# Substitutions in a nanobody against a putative pterin-4-alpha-carbinolamine dehydratase

How does a binder grip a surface made mostly of loops, where hydrophobic side chains lie among glycines, polar groups and exposed backbone? It has to cover nonpolar atoms while finding partners for any hydrogen-bonding groups it takes away from water. This site on a putative pterin-4-alpha-carbinolamine dehydratase poses that problem to a nanobody and its three binding loops, CDR1 to CDR3.

Target sequence: MMSQTELLRKKSHPVDQALTPEEIQQYLTVLDGWSLQGLHIAKSFEFKNYYQTIAFVNAIAFIVHTEDHHPELEVGYNRCVVKFYTHSVNEGLGGISENDFICAAKIDALAGNQFAPMSH

Starting nanobody: QVQLQESGGGLVQAGGSLRLSCAASGFTPAVPYMGWYRQAPGKEREFVAAIYWGGGTLYADSVKGRFTISRDNAKNTVYLQMNSLKPEDTAVYYCAAEFSRGGYSYQYWGQGTQVTVSS

All structures and effects on binding are computed, and none has been tested by experiment. Residues are numbered sequentially along each chain, without an antibody numbering scheme. Each candidate is made from the best nanobody so far, called the parent, and compared with it.

## Y33D and L58K

Problem: What happens when Y33D in CDR1 and L58K in CDR2 introduce two charges?

Solution: The pair is predicted to be strongly deleterious. In the parent, Tyr33 rests on the target's Gly38 and Leu39, and Leu58 meets the target's Gln25. The candidate cannot be placed reliably. Aspartate is probably a poor cover for that uncharged patch, but either substitution could be responsible, and neither is kept.

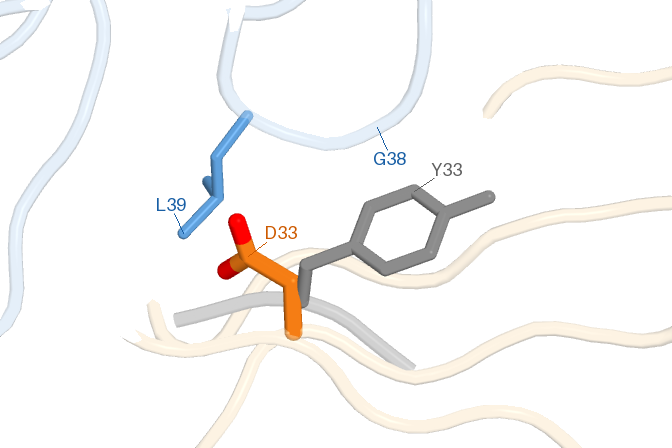
Y33D laid onto the parent's pose near Gly38 and Leu39, with the old side chain gray, the new one orange and target residues blue. Only one of the repeated predictions is pictured each time, with dashes for its possible hydrogen bonds; the description keeps to bonds found in a majority of the models.

## W53I

Problem: How does the design fare when W53I replaces a CDR2 indole with a smaller, branched side chain?

Solution: The change is predicted to be neutral, so the parent stays. Trp53 lies against the target's Asn90, Glu91 and Leu93, whereas Ile53 only grazes Asn90. A few contacts elsewhere also disappear. The indole's packing on this loop apparently contributes little in this parent.

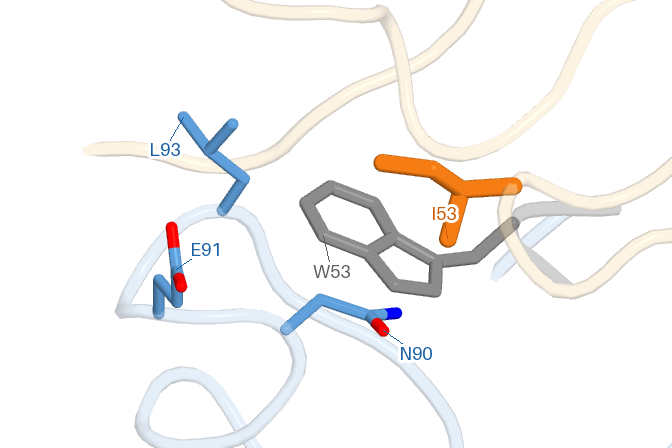
W53I beside target residues Asn90, Glu91 and Leu93.

## Y33W and S100D

Problem: Y33W enlarges a CDR1 ring, and S100D puts an acid in CDR3. What is their joint effect?

Solution: It is predicted to be strongly deleterious, and both are dropped. The parent's Ser100 nestles against the target's His87 and Leu93, sharing a backbone-to-backbone hydrogen bond with the latter. No dependable pose emerges for the candidate. Burying a carboxylate there may be costly, or tryptophan may crowd the target's Gly38 and Leu39.

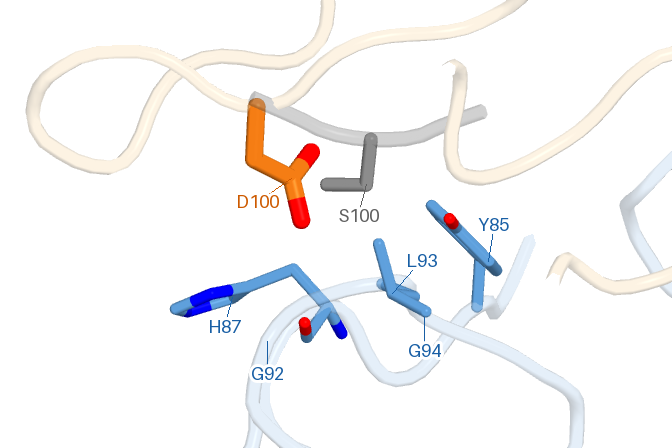
S100D among target residues Tyr85, His87 and Leu93.

## S100L and Y104R

Problem: What follows from pairing a hydrophobic substitution, S100L, with a cationic one, Y104R, in CDR3?

Solution: This candidate is predicted to be deleterious and is set aside. Its binding geometry is uncertain. Leucine may be too bulky for serine's place beside the target's His87 and Leu93. The parent's Tyr104 hydrogen-bonds to the target's Tyr85 through its own backbone, which arginine could also do. That casts suspicion on S100L without isolating it.

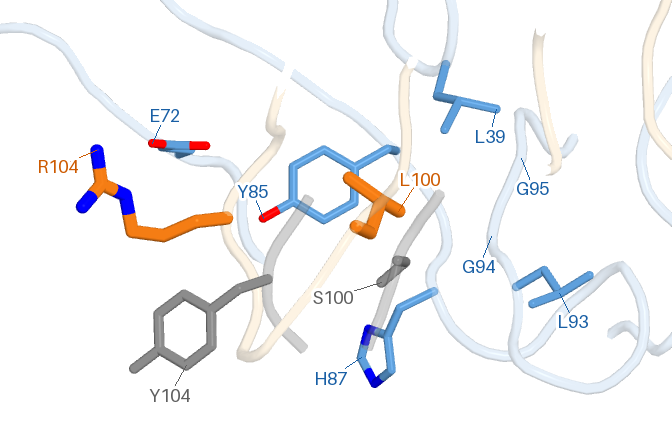
S100L and Y104R with target residues including Tyr85, His87 and Leu93.

## T28D and P32L

Problem: How does CDR1 respond to gaining a charge through T28D and exchanging a proline through P32L?

Solution: The prediction is strongly deleterious, leaving the parent in place. Its Thr28 has no consistent target contact, while its Pro32 sits against the target's Leu39, Asn90 and Leu93. The proline's loss is thus the likelier cause, although the candidate gives no trustworthy pose and the two effects cannot be separated.

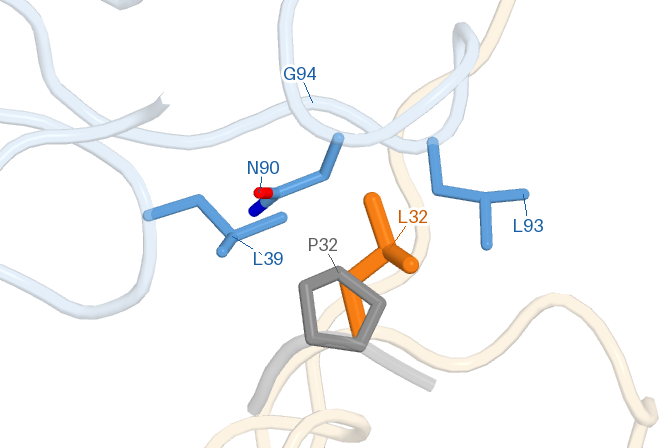
P32L near target residues Leu39, Asn90 and Leu93.

## P32N

Problem: What does P32N alone do, placing a polar amide in CDR1?

Solution: It is predicted to be strongly deleterious and is discarded. Proline's fit against the target's Leu39, Asn90 and Leu93 gives way to an uncertain arrangement. Its ring offers nonpolar surface and restrains the backbone, and asparagine plausibly loses on both counts.

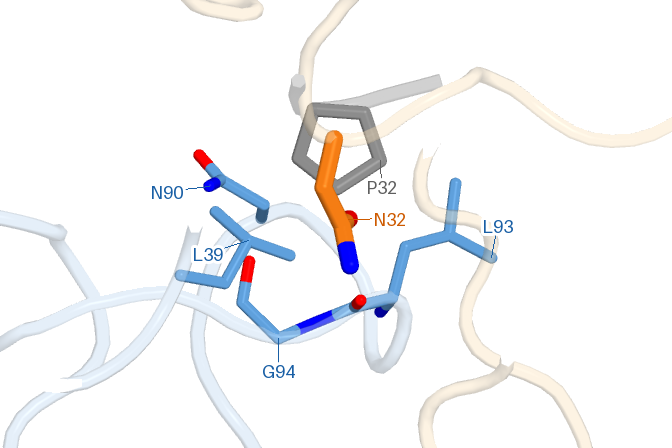
P32N laid onto the parent's pose beside target residues Leu39, Asn90 and Leu93.

## W53R

Problem: What comes of W53R, which puts a positive charge in CDR2?

Solution: The substitution is predicted to be neutral, and Trp53 stays. Arginine gives up tryptophan's packing on the target's Leu93, but forms a salt bridge with Glu91 and a hydrogen bond to the backbone of Asn90 in the same target loop. These polar interactions may do little more than repay the cost of shedding water.

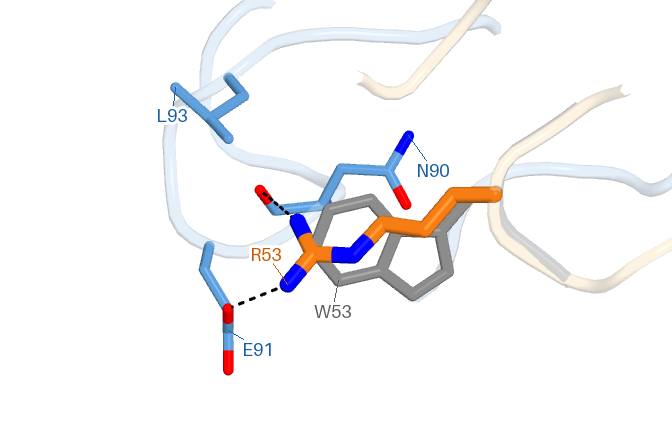
W53R facing target residues Asn90, Glu91 and Leu93.

## Y52L

Problem: Y52L exchanges a CDR2 phenol for an aliphatic side chain. How does it compare?

Solution: It is predicted to be strongly deleterious and is not kept. The parent's Tyr52 touches the target's Pro21 and Leu39 and hydrogen-bonds to the target backbone at Gly38. Leucine lacks both the reach and the hydroxyl, which may explain why the candidate has no well-defined placement.

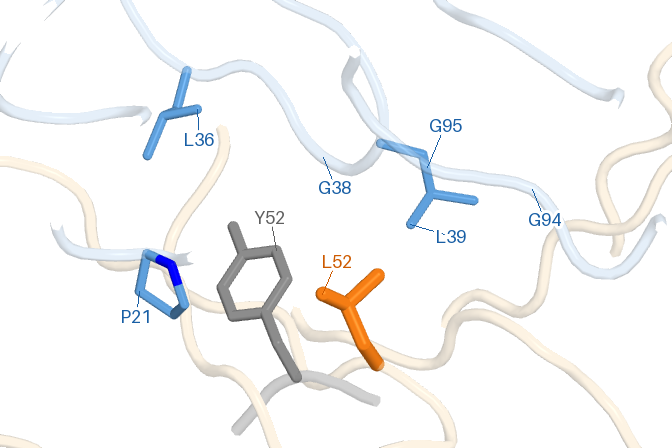
Y52L near target residues Pro21, Gly38 and Leu39.

## Y33L and T57I

Problem: What is the effect of two aliphatic substitutions, Y33L in CDR1 and T57I in CDR2?

Solution: Together they are predicted to be strongly deleterious, so the parent stands. Its Thr57 merely brushes the target's Pro21, while its Tyr33 covers the target's Gly38 and Leu39. The candidate's pose is unresolved. A flat ring may suit the glycine surface better than leucine does, though T57I could contribute.

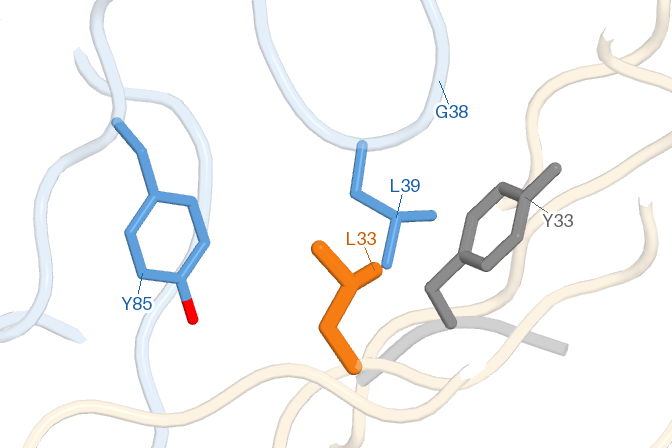
Y33L beside target residues Gly38, Leu39 and Tyr85.

## S105Y

Problem: What happens when S105Y replaces a small CDR3 side chain with an aromatic one?

Solution: S105Y is predicted to be beneficial, and this candidate becomes the parent. Like serine, Tyr105 contacts the target's Tyr85 and hydrogen-bonds to it through the nanobody backbone, but it also reaches the target's His40. Packing against both rings is a plausible source of the gain.

CDR2 contacts shift too, and may contribute. Tyr52 trades the target's Leu39 for Leu36, while Trp53 leaves the target's Glu91 and Leu93 to touch Ala18 and hydrogen-bond to the Leu19 backbone.

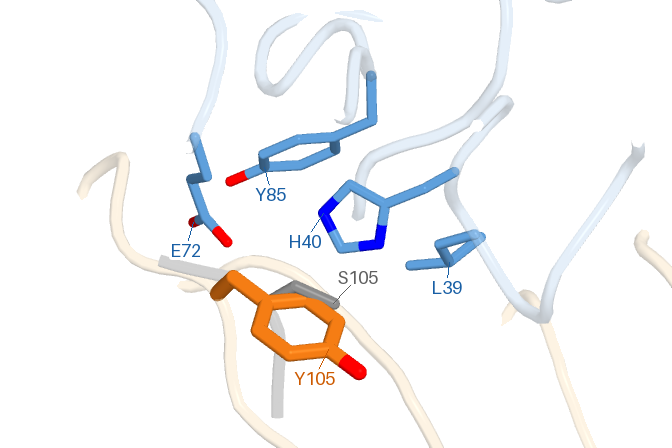
S105Y with target residues Leu39, His40, Glu72 and Tyr85.

## Y52H and Y104F

Problem: Y52H in CDR2 and Y104F in CDR3 each swap tyrosine for another ring. What results?

Solution: The combination is predicted to be strongly deleterious and is dropped. In this parent, Tyr52 contacts the target's Pro21, Leu36 and Gly38 and bonds to the Gly38 backbone, while Tyr104 only skims the target's Tyr85. The candidate has no reliable pose. Histidine may be too short to preserve that bond, which agrees with Y52L, but its effect is not isolated.

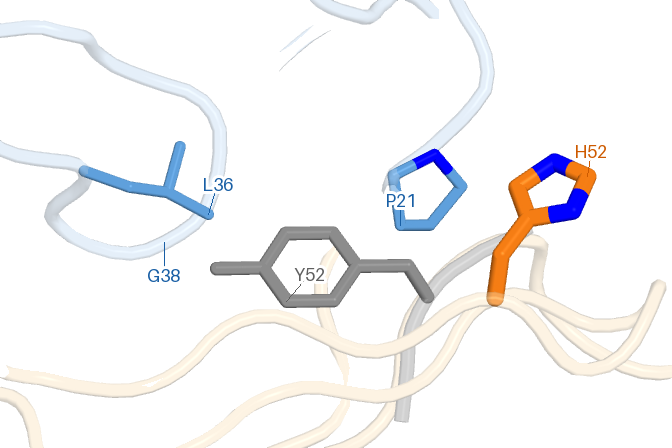
Y52H near target residues Pro21, Leu36 and Gly38.

## S100N

Problem: How does S100N fare, keeping this CDR3 position polar and uncharged while enlarging it?

Solution: It is predicted to be deleterious, so serine remains. Asn100 preserves serine's contacts with the target's Tyr85, His87 and Leu93, and adds hydrogen bonds to Tyr85 and the Gly92 backbone. These local contacts do not explain the decline. The cost may lie elsewhere, since contacts rearrange and CDR2 loses its hold on the target's Ala18, Leu19 and Leu36.

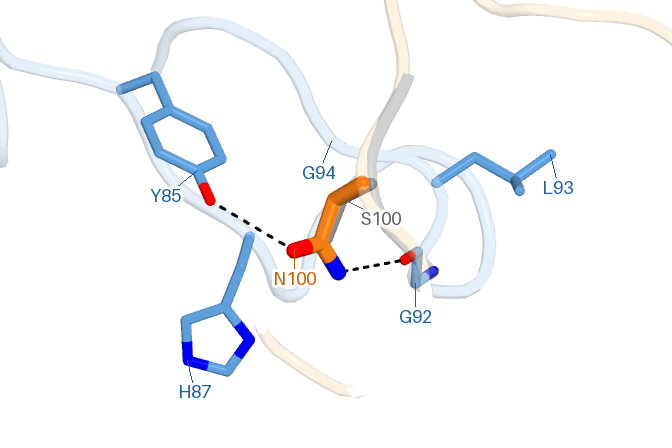
S100N among target residues Tyr85, His87, Gly92 and Leu93.

## Y33F

Problem: What does removing a single CDR1 hydroxyl through Y33F do?

Solution: The effect is predicted to be neutral, and the parent is retained. Phe33 covers the target's Gly38 and Leu39 as tyrosine does, although the nanobody's Trp53 shifts back toward the target's Glu91 and Leu93. The hydroxyl therefore seems dispensable. The paired candidates carrying aspartate, tryptophan or leucine here suggest, less directly, that the ring's size and shape matter.

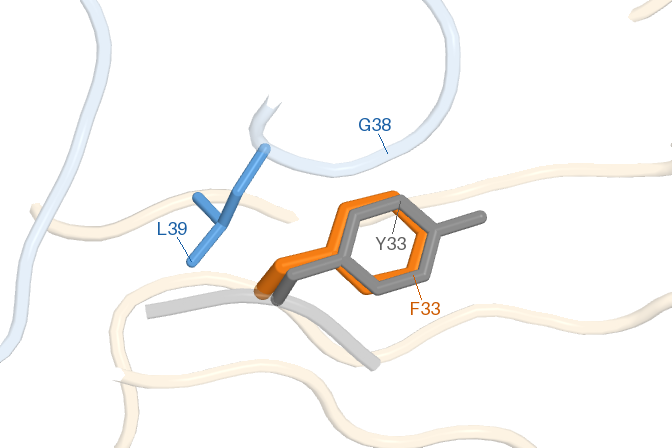
Y33F beside target residues Gly38 and Leu39.

## L58Y and Y104R

Problem: What happens when L58Y adds a phenol to CDR2 and Y104R adds a charge to CDR3?

Solution: The pair is predicted to be beneficial, and both join S105Y in the parent. Leu58 has no persistent contact at this stage, but Tyr58 lies against the target's Pro21, Gln25 and Leu36, hydrogen-bonding to Gln25 and the Pro21 backbone. Position 104 hardly meets the target's Tyr85 with either side chain. The contacts point toward L58Y, though no candidate tests it alone.

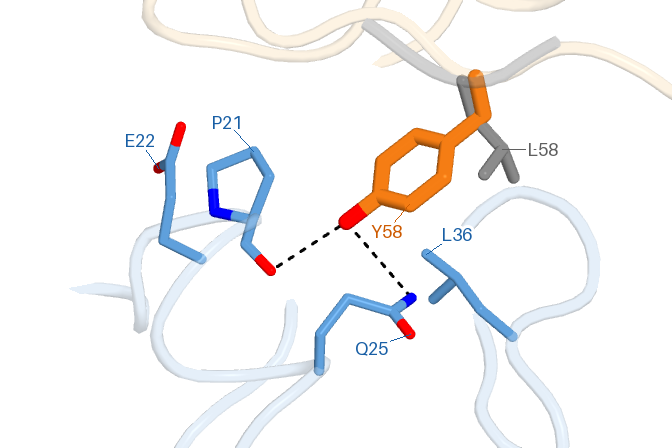
L58Y with target residues Pro21, Glu22, Gln25 and Leu36.

## G54W

Problem: G54W replaces the smallest residue with the largest in CDR2. What is the outcome?

Solution: It is predicted to be beneficial and is carried forward. Gly54 makes no lasting contact, whereas Trp54 rests on the target's helical residues Pro21 and Ile24. Covering this nonpolar surface apparently outweighs a lost contact between the nanobody's Tyr52 and the target's Leu36.

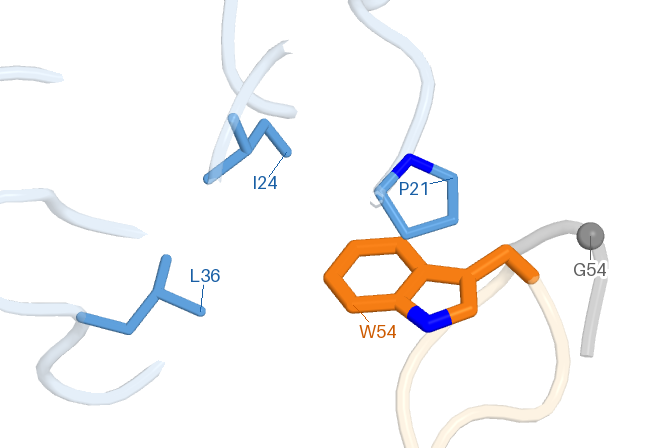
G54W near target residues Pro21, Ile24 and Leu36.

## G103L

Problem: What follows when G103L gives a CDR3 glycine a hydrophobic side chain?

Solution: This substitution is predicted to be strongly deleterious, and glycine stays. Gly103 lightly touches the target's Tyr85 and His87. Leu103 packs against His87, and the nanobody's Gly102 backbone gains a hydrogen bond to it, but the nanobody's Ser100 loses one to Tyr85. That trade hardly accounts for so large a drop. The loop may need glycine's conformational freedom.

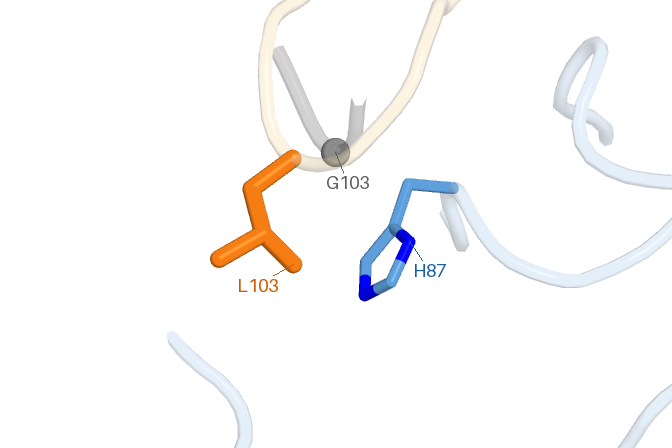
G103L beside target residue His87.

## P32A

Problem: How does P32A fare, keeping this CDR1 position small and nonpolar?

Solution: It is predicted to be strongly deleterious and is not adopted. Ala32 touches the target's Leu39 and Leu93 just as proline does, although the nanobody's Trp53 loses contact with the target's Ile96. The contacts explain little. Since candidates with asparagine or leucine here also fare badly, proline's shape or backbone restraint is probably what matters.

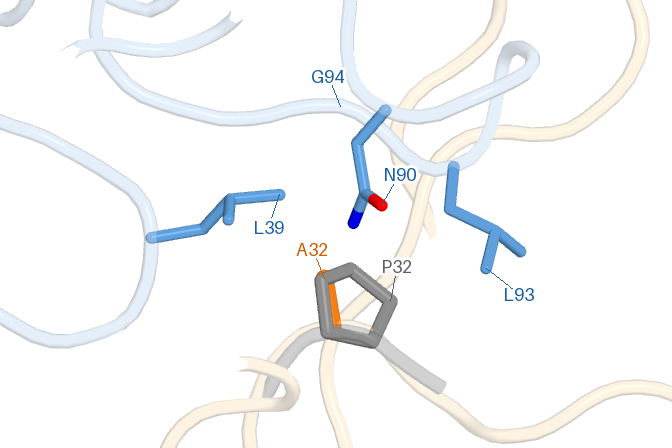
P32A near target residues Leu39, Asn90 and Leu93.

## The design with G54W, L58Y, Y104R and S105Y

The best design overall carries these four substitutions, which together are predicted to be strongly beneficial relative to the start. Its interface is modelled with confidence.

Final nanobody: QVQLQESGGGLVQAGGSLRLSCAASGFTPAVPYMGWYRQAPGKEREFVAAIYWWGGTYYADSVKGRFTISRDNAKNTVYLQMNSLKPEDTAVYYCAAEFSRGGRYYQYWGQGTQVTVSS

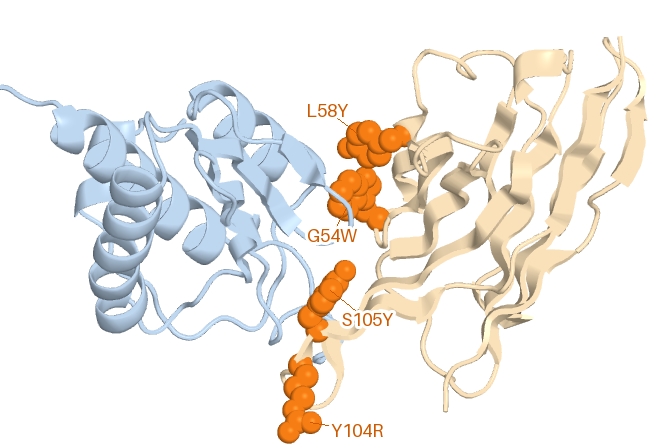
The final complex, with the target pale blue, the nanobody pale orange and the side chains that differ from the start as orange spheres.

## What this target wants from a binder

The predictions favor a core of nonpolar packing and hydrogen bonds to the target's backbone. On the nanobody, that means proline at 32 against the target's Leu39 and Leu93, tyrosine or phenylalanine at 33 over its Gly38, and tyrosine at 52 bonding to that glycine's backbone. The nanobody's Glu98, never varied, bonds to the target backbone at Leu39, and its Ser100 does so at Leu93.

Around this core, the predictions favor aromatic side chains: tyrosine at 105 against the target's His40 and Tyr85, and tryptophan at 54 on its Pro21 and Ile24. Tyrosine at 58 is favored together with arginine at 104, though it retains only its contact with the target's Leu36 in the final model. Position 53 tolerates isoleucine or arginine in the starting design, but Trp53 ends up packed more extensively, so that tolerance may not persist.

The predictions argue against replacing the nanobody's Pro32 or Tyr52, enlarging its Ser100 or Gly103 and, less certainly, departing from a single six-membered ring at 33. At positions 100 and 103, they favor the small residue even when a larger one makes additional contacts.